The target is the bacterial RNA-binding protein KhpA: MNTFLEYIVKNLVDNADAVKVDLIESDSGSLIEIRVAKEDIAKVIGREGRMIKALRLIMGTVAAKLSKKVRVEIIQ

The starting antibody Fv is numbered sequentially along each chain, with H: and L: setting its heavy- and light-chain residues apart from the target's: VH: QVQLVQSGAEVKKPGASVKVSCKAFGYTFTDYIMHWVRQAPGQGLEWVGWIIPDNGGTRYAQKFQGRVTMTRDTSISTAYMELSRLRSDDTAVYYCARLGGSYPSGFDSWGQGTMVTVSS VL: DIQMTQSPSSVSASVGDRVTIACQASQYIFAFVNWYQQRPGKAPQLLIYKASNLQSGVPSRFSGSGSGTDFTLTINSLQPEDFATYYCQQGDVLSSTFGGGTKLEIK

All structures and binding effects are computed rather than measured, and may be mistaken.

## Variant 1

Following H:G57D, L:I29A and L:F32H, the Fv is predicted to bind far less tightly than the starting design, which remains the incumbent. L:Phe32 originally lies against Leu31 and Glu73, while H:Gly57 grazes Arg47 and Glu48, and L:Ile29 grazes Arg71. The variant cannot be placed reliably on the target, so its contacts are unknown and no single swap can be blamed.

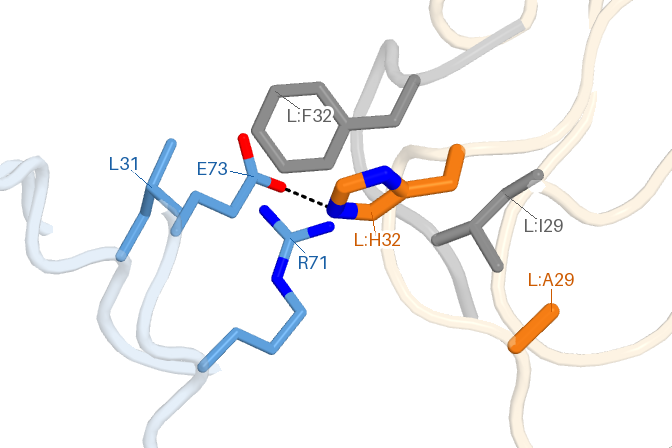
L:F32H and L:I29A, with old side chains gray, new ones orange, and target residues Leu31, Arg71 and Glu73 blue. Only one of the repeated predictions is pictured each time, with dashes for its possible hydrogen bonds; the text follows the consensus of the predictions, so the two can differ.

## Variant 2

It seems that H:N55E and L:D92S, placed together in the incumbent, are highly unfavorable to predicted binding, and neither is kept. H:Asn55 has a backbone hydrogen bond with Arg47, and L:Asp92 forms salt bridges with Arg56 and Arg71 despite lying near Glu73. Serine cannot replace that charge, which may matter, but the variant yields no dependable structure to examine.

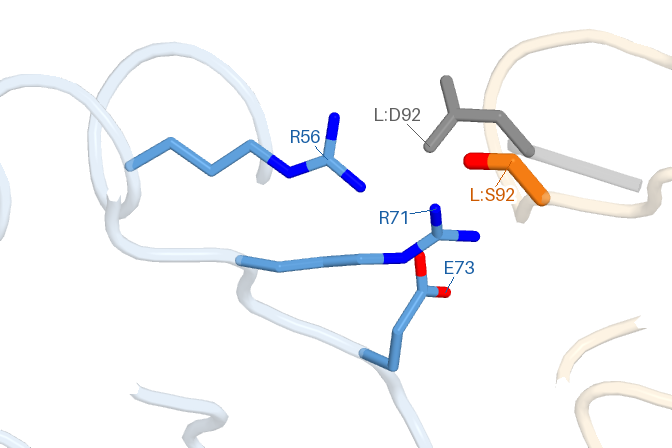
L:D92S with target residues Arg56, Arg71 and Glu73.

## Variant 3

The variant carrying H:G56K, H:G100D and L:L94I is modelled as a weaker binder than the incumbent and is dropped. The glycines lightly touch Arg47 and Gln76, respectively, whereas their charged replacements find no lasting partner. L:Ile94 keeps the leucine's contacts with Gly49 and Ile52 but loses Lys53. Any of these changes could contribute.

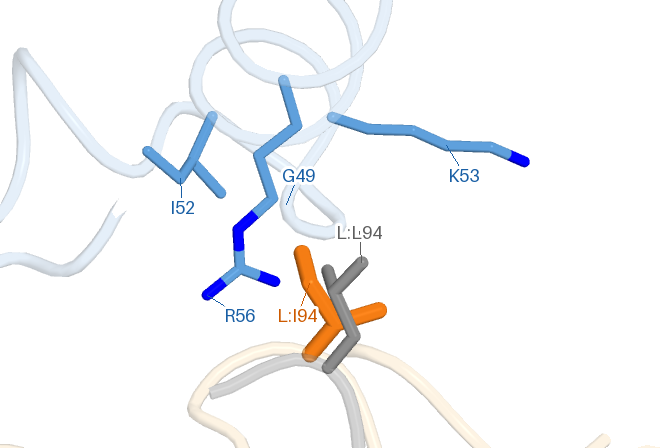
L:L94I with target residues Gly49, Ile52, Lys53 and Arg56.

## Variant 4

Relative to the incumbent, H:Y32V is expected to bind about the same, and it is not adopted. Valine gives up the tyrosine's hydrogen bond to Lys38, while L:Phe32 gains contact with Arg71. The bond is perhaps worth little, or its loss is offset.

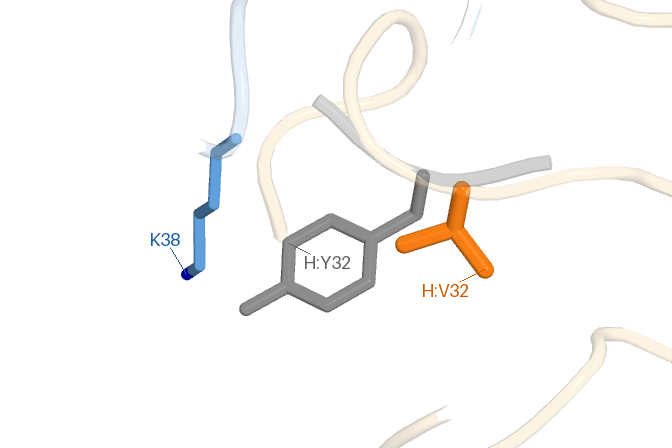
H:Y32V with target residue Lys38.

## Variant 5

Following H:S105Y, L:F30W and L:A31F, the Fv is predicted to bind more tightly and becomes the incumbent. The larger ring of L:Trp30 retains Gly29, Ser30 and Leu31, leaves Arg71, and reaches Ile24 and Ser26. L:Phe31 adds contact with Leu31, and H:Tyr105 brushes Ile75 and Gln76, where the smaller residues had no stable partners.

Elsewhere, H:Ser102 gains hydrogen bonds to the backbone of Ile74 and Gln76, and L:Asp92 loses its Arg71 salt bridge. Broader aromatic coverage of the target's strands plausibly explains the joint gain.

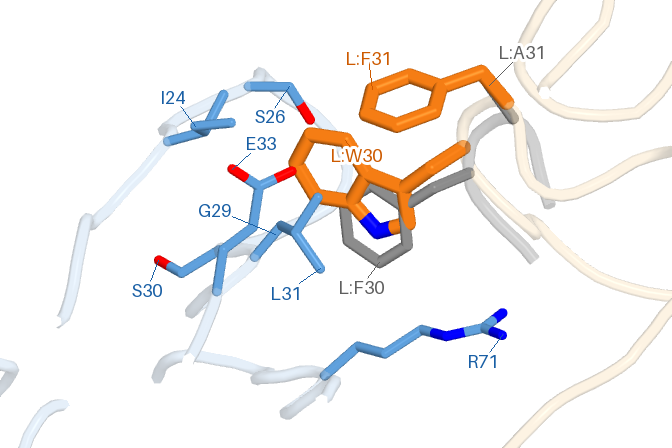
L:F30W and L:A31F with target residues including Ile24, Ser26, Leu31 and Arg71.

## Variant 6

Placing H:W50N and H:G101N in the incumbent appears unfavorable to computed binding, so both are discarded. H:Trp50 covers Ile45, Glu48 and Gly49, and the small, polar asparagine holds none of them. H:Asn101 only skims Gln76, as the glycine does. Hydrogen bonds from H:Arg59 and H:Ser102 to the target backbone also disappear, possibly compounding the lost packing.

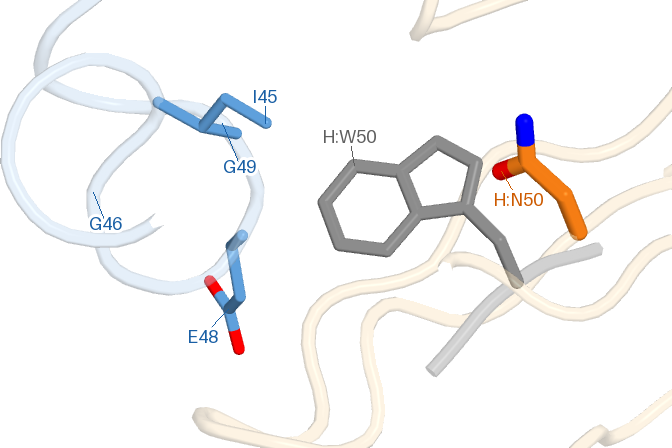
H:W50N with target residues Ile45, Gly46, Glu48 and Gly49.

## Variant 7

The variant with H:D54H and H:P104Y is a stronger predicted binder than the incumbent and replaces it. H:His54 rests on Ala42, whereas the aspartate only grazes Ala42 and the like-charged Glu39. H:Tyr104 preserves the proline's contact with Ile75 and adds a hydrogen bond to Arg35.

Neighboring H:Tyr105 now lies against Glu73 and hydrogen-bonds to it and to the Ile74 backbone, while H:Ser102 loses its bonds to the target backbone. The exchange appears beneficial, though neither swap is isolated.

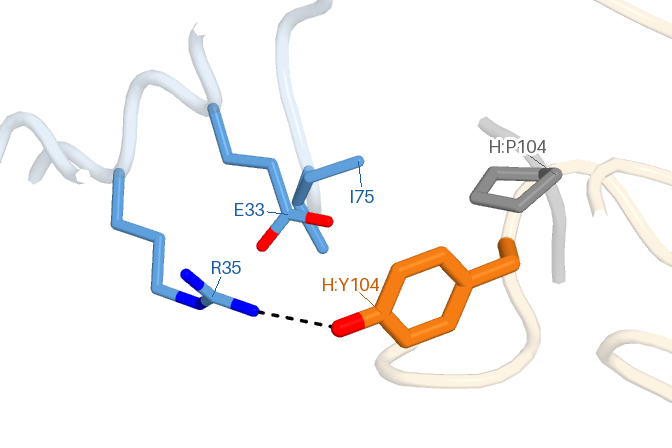
H:P104Y with target residues Glu33, Arg35 and Ile75.

## Variant 8

Relative to the incumbent, H:S102N is predicted to bind better, and it is carried forward. The serine by now scarcely reaches Gln76. Asparagine hydrogen-bonds to Arg35 and pairs its backbone with that of Gln76, while H:Ile33 and H:Leu99 close against Gln76. Its longer, neutral amide probably helps seat the loop beside the target's C-terminus.

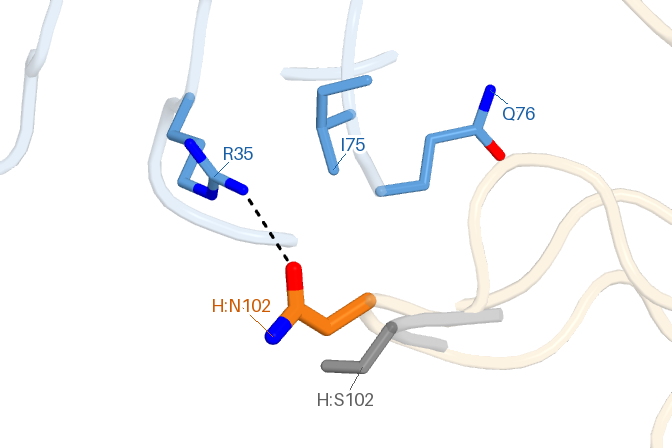
H:S102N with target residues Arg35, Ile75 and Gln76.

## Variant 9

Following H:G100L and H:Y105W, the Fv is expected to bind far less tightly, and the incumbent stands. H:Leu100 adds bulk without improving on the glycine's marginal contact with Gln76. H:Trp105 still bonds to Glu73 but lies against Ile74 without the tyrosine's hydrogen bond to its backbone. The H:Asn102–Arg35 and H:Tyr32–Lys38 bonds also vanish, suggesting that the larger pair disturbs the fit.

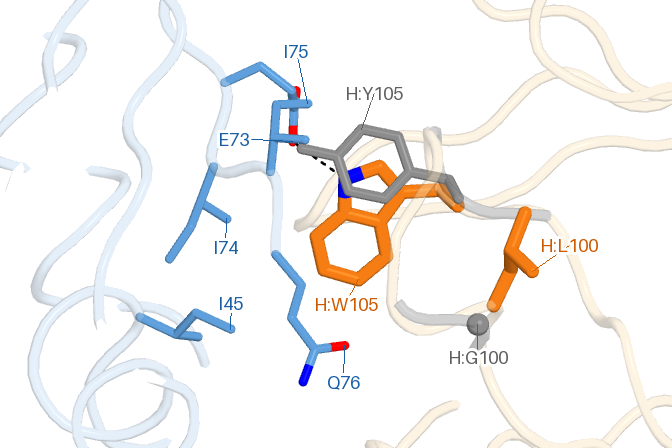
H:Y105W and H:G100L with target residues Ile45 and Glu73 through Gln76.

## Variant 10

It seems that H:H54F, L:Y28F and L:F31L are strongly unfavorable to the incumbent's modelled binding, and none is retained. H:Phe54 trades Ala42 for Lys38 and Glu39, charged neighbors that may suit a nonpolar ring poorly. L:Phe28 keeps Ser28, but L:Leu31 loses the phenylalanine's hold on target Leu31. The H:Asn102–Arg35 and H:Tyr32–Lys38 bonds are lost, and extra light-chain packing apparently fails to compensate.

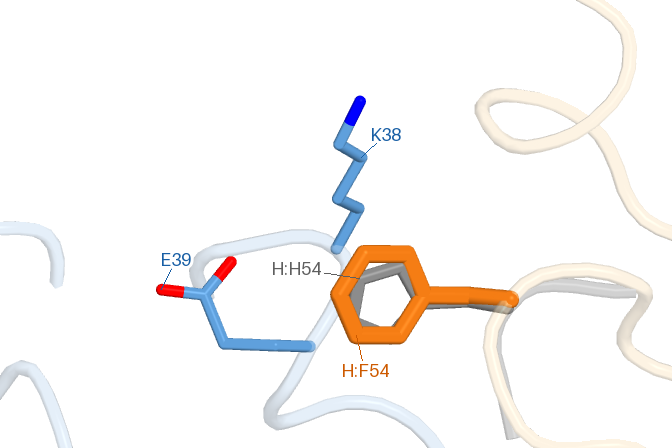
H:H54F with target residues Lys38 and Glu39, the old binder superimposed on the new pose.

## Variant 11

The variant combining H:W50Y, H:L99Y and H:Y105H is computed to be a much weaker binder than the incumbent and is set aside. H:Tyr50 hardly reaches Ile45, which the tryptophan covers. H:Tyr99 loses Gln76, and the shorter H:His105 loses Glu73 and Ile74. A new salt bridge between H:Asp31 and Lys38 seems insufficient against these combined losses.

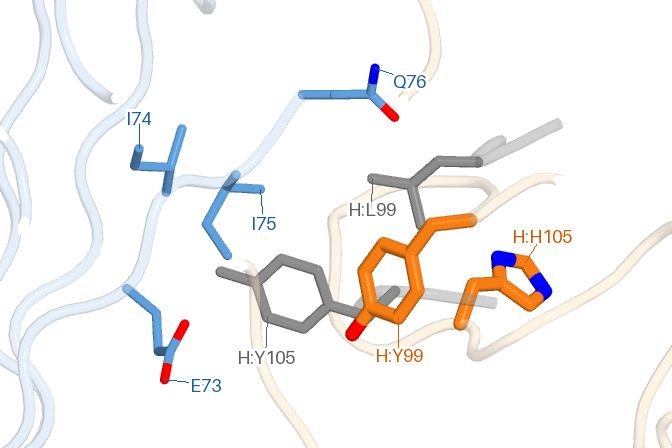
H:Y105H and H:L99Y with target residues Glu73 through Gln76.

## Variant 12

Relative to the incumbent, L:F32A is predicted to bind far worse, so phenylalanine stays. Its ring spans Leu31, Arg71, Glu73 and Ile75, whereas alanine retains only a faint contact with Arg71. This lone swap suggests that the ring is a major anchor on the target's strands, filling space that a methyl group cannot.

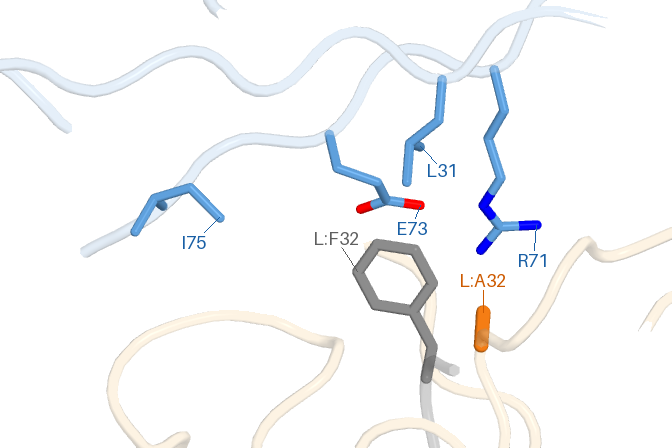
L:F32A with target residues Leu31, Arg71, Glu73 and Ile75.

## Variant 13

Following H:N102R, modelled binding is far weaker than the incumbent's, and the swap is rejected. Arginine loses the asparagine's hydrogen bonds to Arg35 and Gln76, and H:Ile33 and H:Leu99 also release Gln76. A long, positive side chain is probably ill suited to a site beside Arg35.

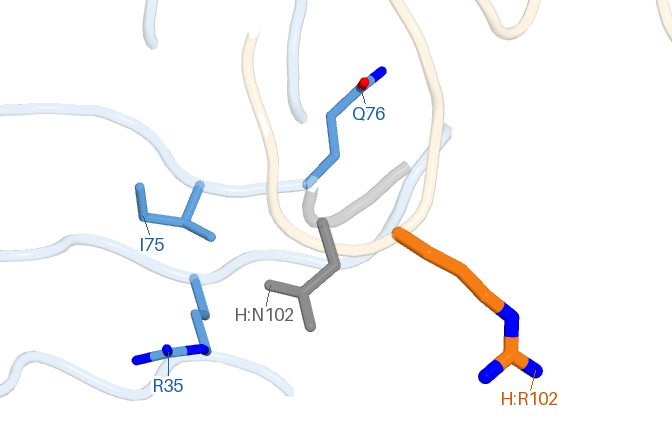
H:N102R with target residues Arg35, Ile75 and Gln76.

## Variant 14

In the incumbent, H:I33V and L:Y28W together seem inconsequential for predicted binding and are not taken up. The shorter valine loosens contact with Gln76, while tryptophan sits against Ser28 as tyrosine does. New packing by H:Tyr32 against Lys38 and H:Trp50 against Glu48 may balance the loss.

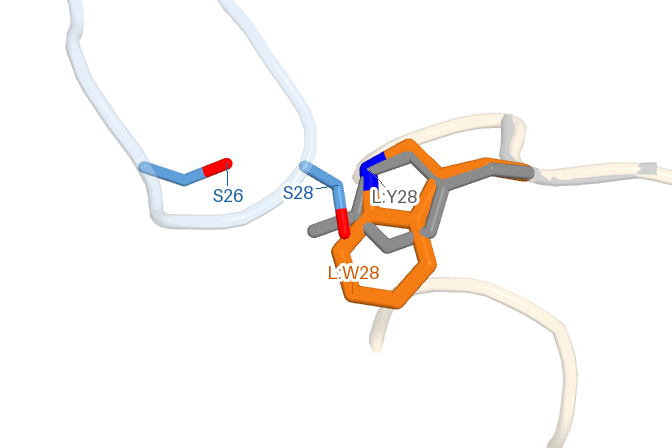
L:Y28W with target residues Ser26 and Ser28.

## Variant 15

The H:G101N variant is essentially no different from the incumbent in computed binding, so glycine remains. Asparagine keeps a glancing contact with Gln76 and adds another with Lys38. Gln76 gains a backbone hydrogen bond with H:Leu99 but loses H:Ile33. This tolerance points to H:W50N as the likelier liability in variant 6, although the background differs.

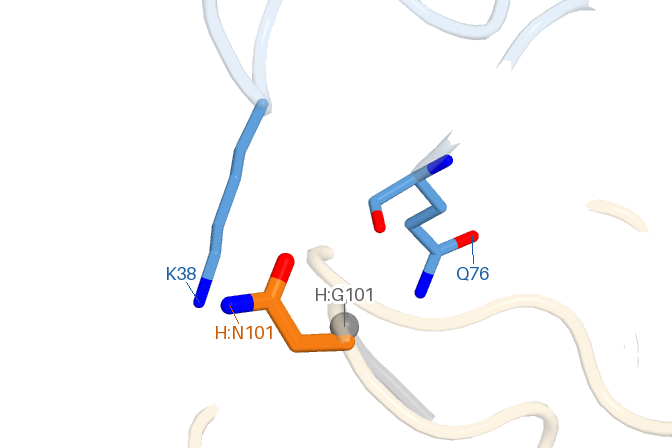
H:G101N with target residues Lys38 and Gln76.

## Variant 16

Relative to the incumbent, the combination of H:H54K, H:Y105S and L:W30F is expected to bind far worse and is not kept. H:Lys54 retains Ala42 and adds a hydrogen bond to the Glu39 backbone. However, H:Ser105 abandons Glu73 and Ile74, and L:Phe30 exchanges Ile24 and Ser26 for Arg71. Reduced coverage of the strands likely outweighs anything the lysine adds.

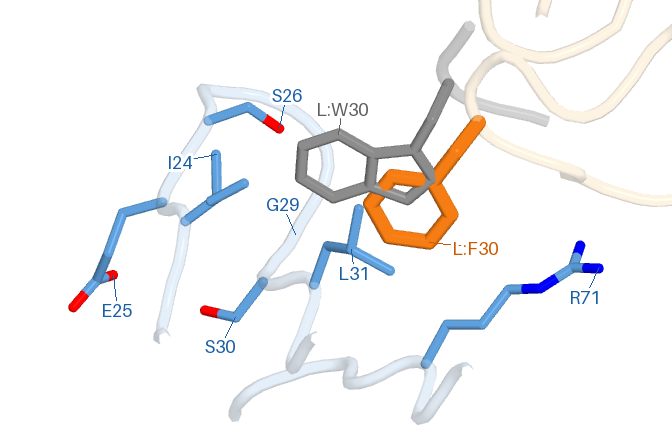
L:W30F with target residues including Ile24, Ser26, Leu31 and Arg71.

## What the predictions favor

Variant 8 is the overall best, with far better predicted binding than the start. It carries H:D54H, H:S102N, H:P104Y, H:S105Y, L:F30W and L:A31F: VH: QVQLVQSGAEVKKPGASVKVSCKAFGYTFTDYIMHWVRQAPGQGLEWVGWIIPHNGGTRYAQKFQGRVTMTRDTSISTAYMELSRLRSDDTAVYYCARLGGNYYYGFDSWGQGTMVTVSS VL: DIQMTQSPSSVSASVGDRVTIACQASQYIWFFVNWYQQRPGKAPQLLIYKASNLQSGVPSRFSGSGSGTDFTLTINSLQPEDFATYYCQQGDVLSSTFGGGTKLEIK

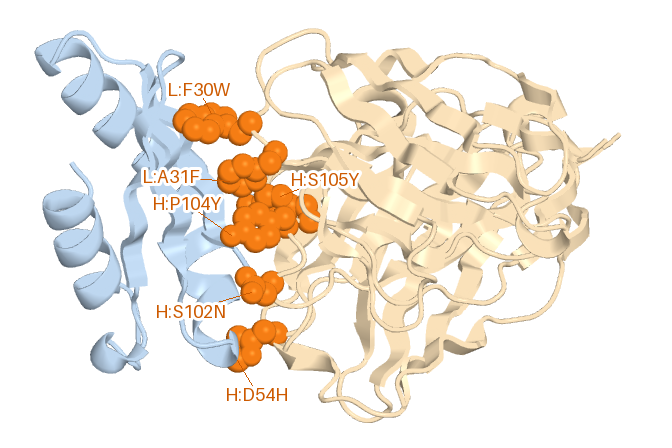
The final complex, with the target pale blue, the binder pale orange, and side chains that differ from the start as orange spheres.

The predictions favor aromatic coverage of KhpA's strands, supported by hydrogen bonds. Single swaps give the clearest evidence, for the L:Phe32 ring across Leu31, Arg71, Glu73 and Ile75, and for the neutral amide of H:Asn102 beside Arg35. Grouped swaps support L:Trp30 and L:Phe31 around target Leu31, and tyrosines at H:104 and H:105 that both pack and hydrogen-bond. They also tentatively favor H:Trp50 on Ile45, H:His54 on Ala42, and an acidic L:Asp92 facing Arg56.

The swaps tried at H:32, H:33 and H:101, along with L:Y28W, appear tolerated. The predictions argue against truncating L:Phe32 or placing arginine at H:102 and, less directly, against shrinking H:Trp50, enlarging H:Gly100 or replacing H:Tyr105.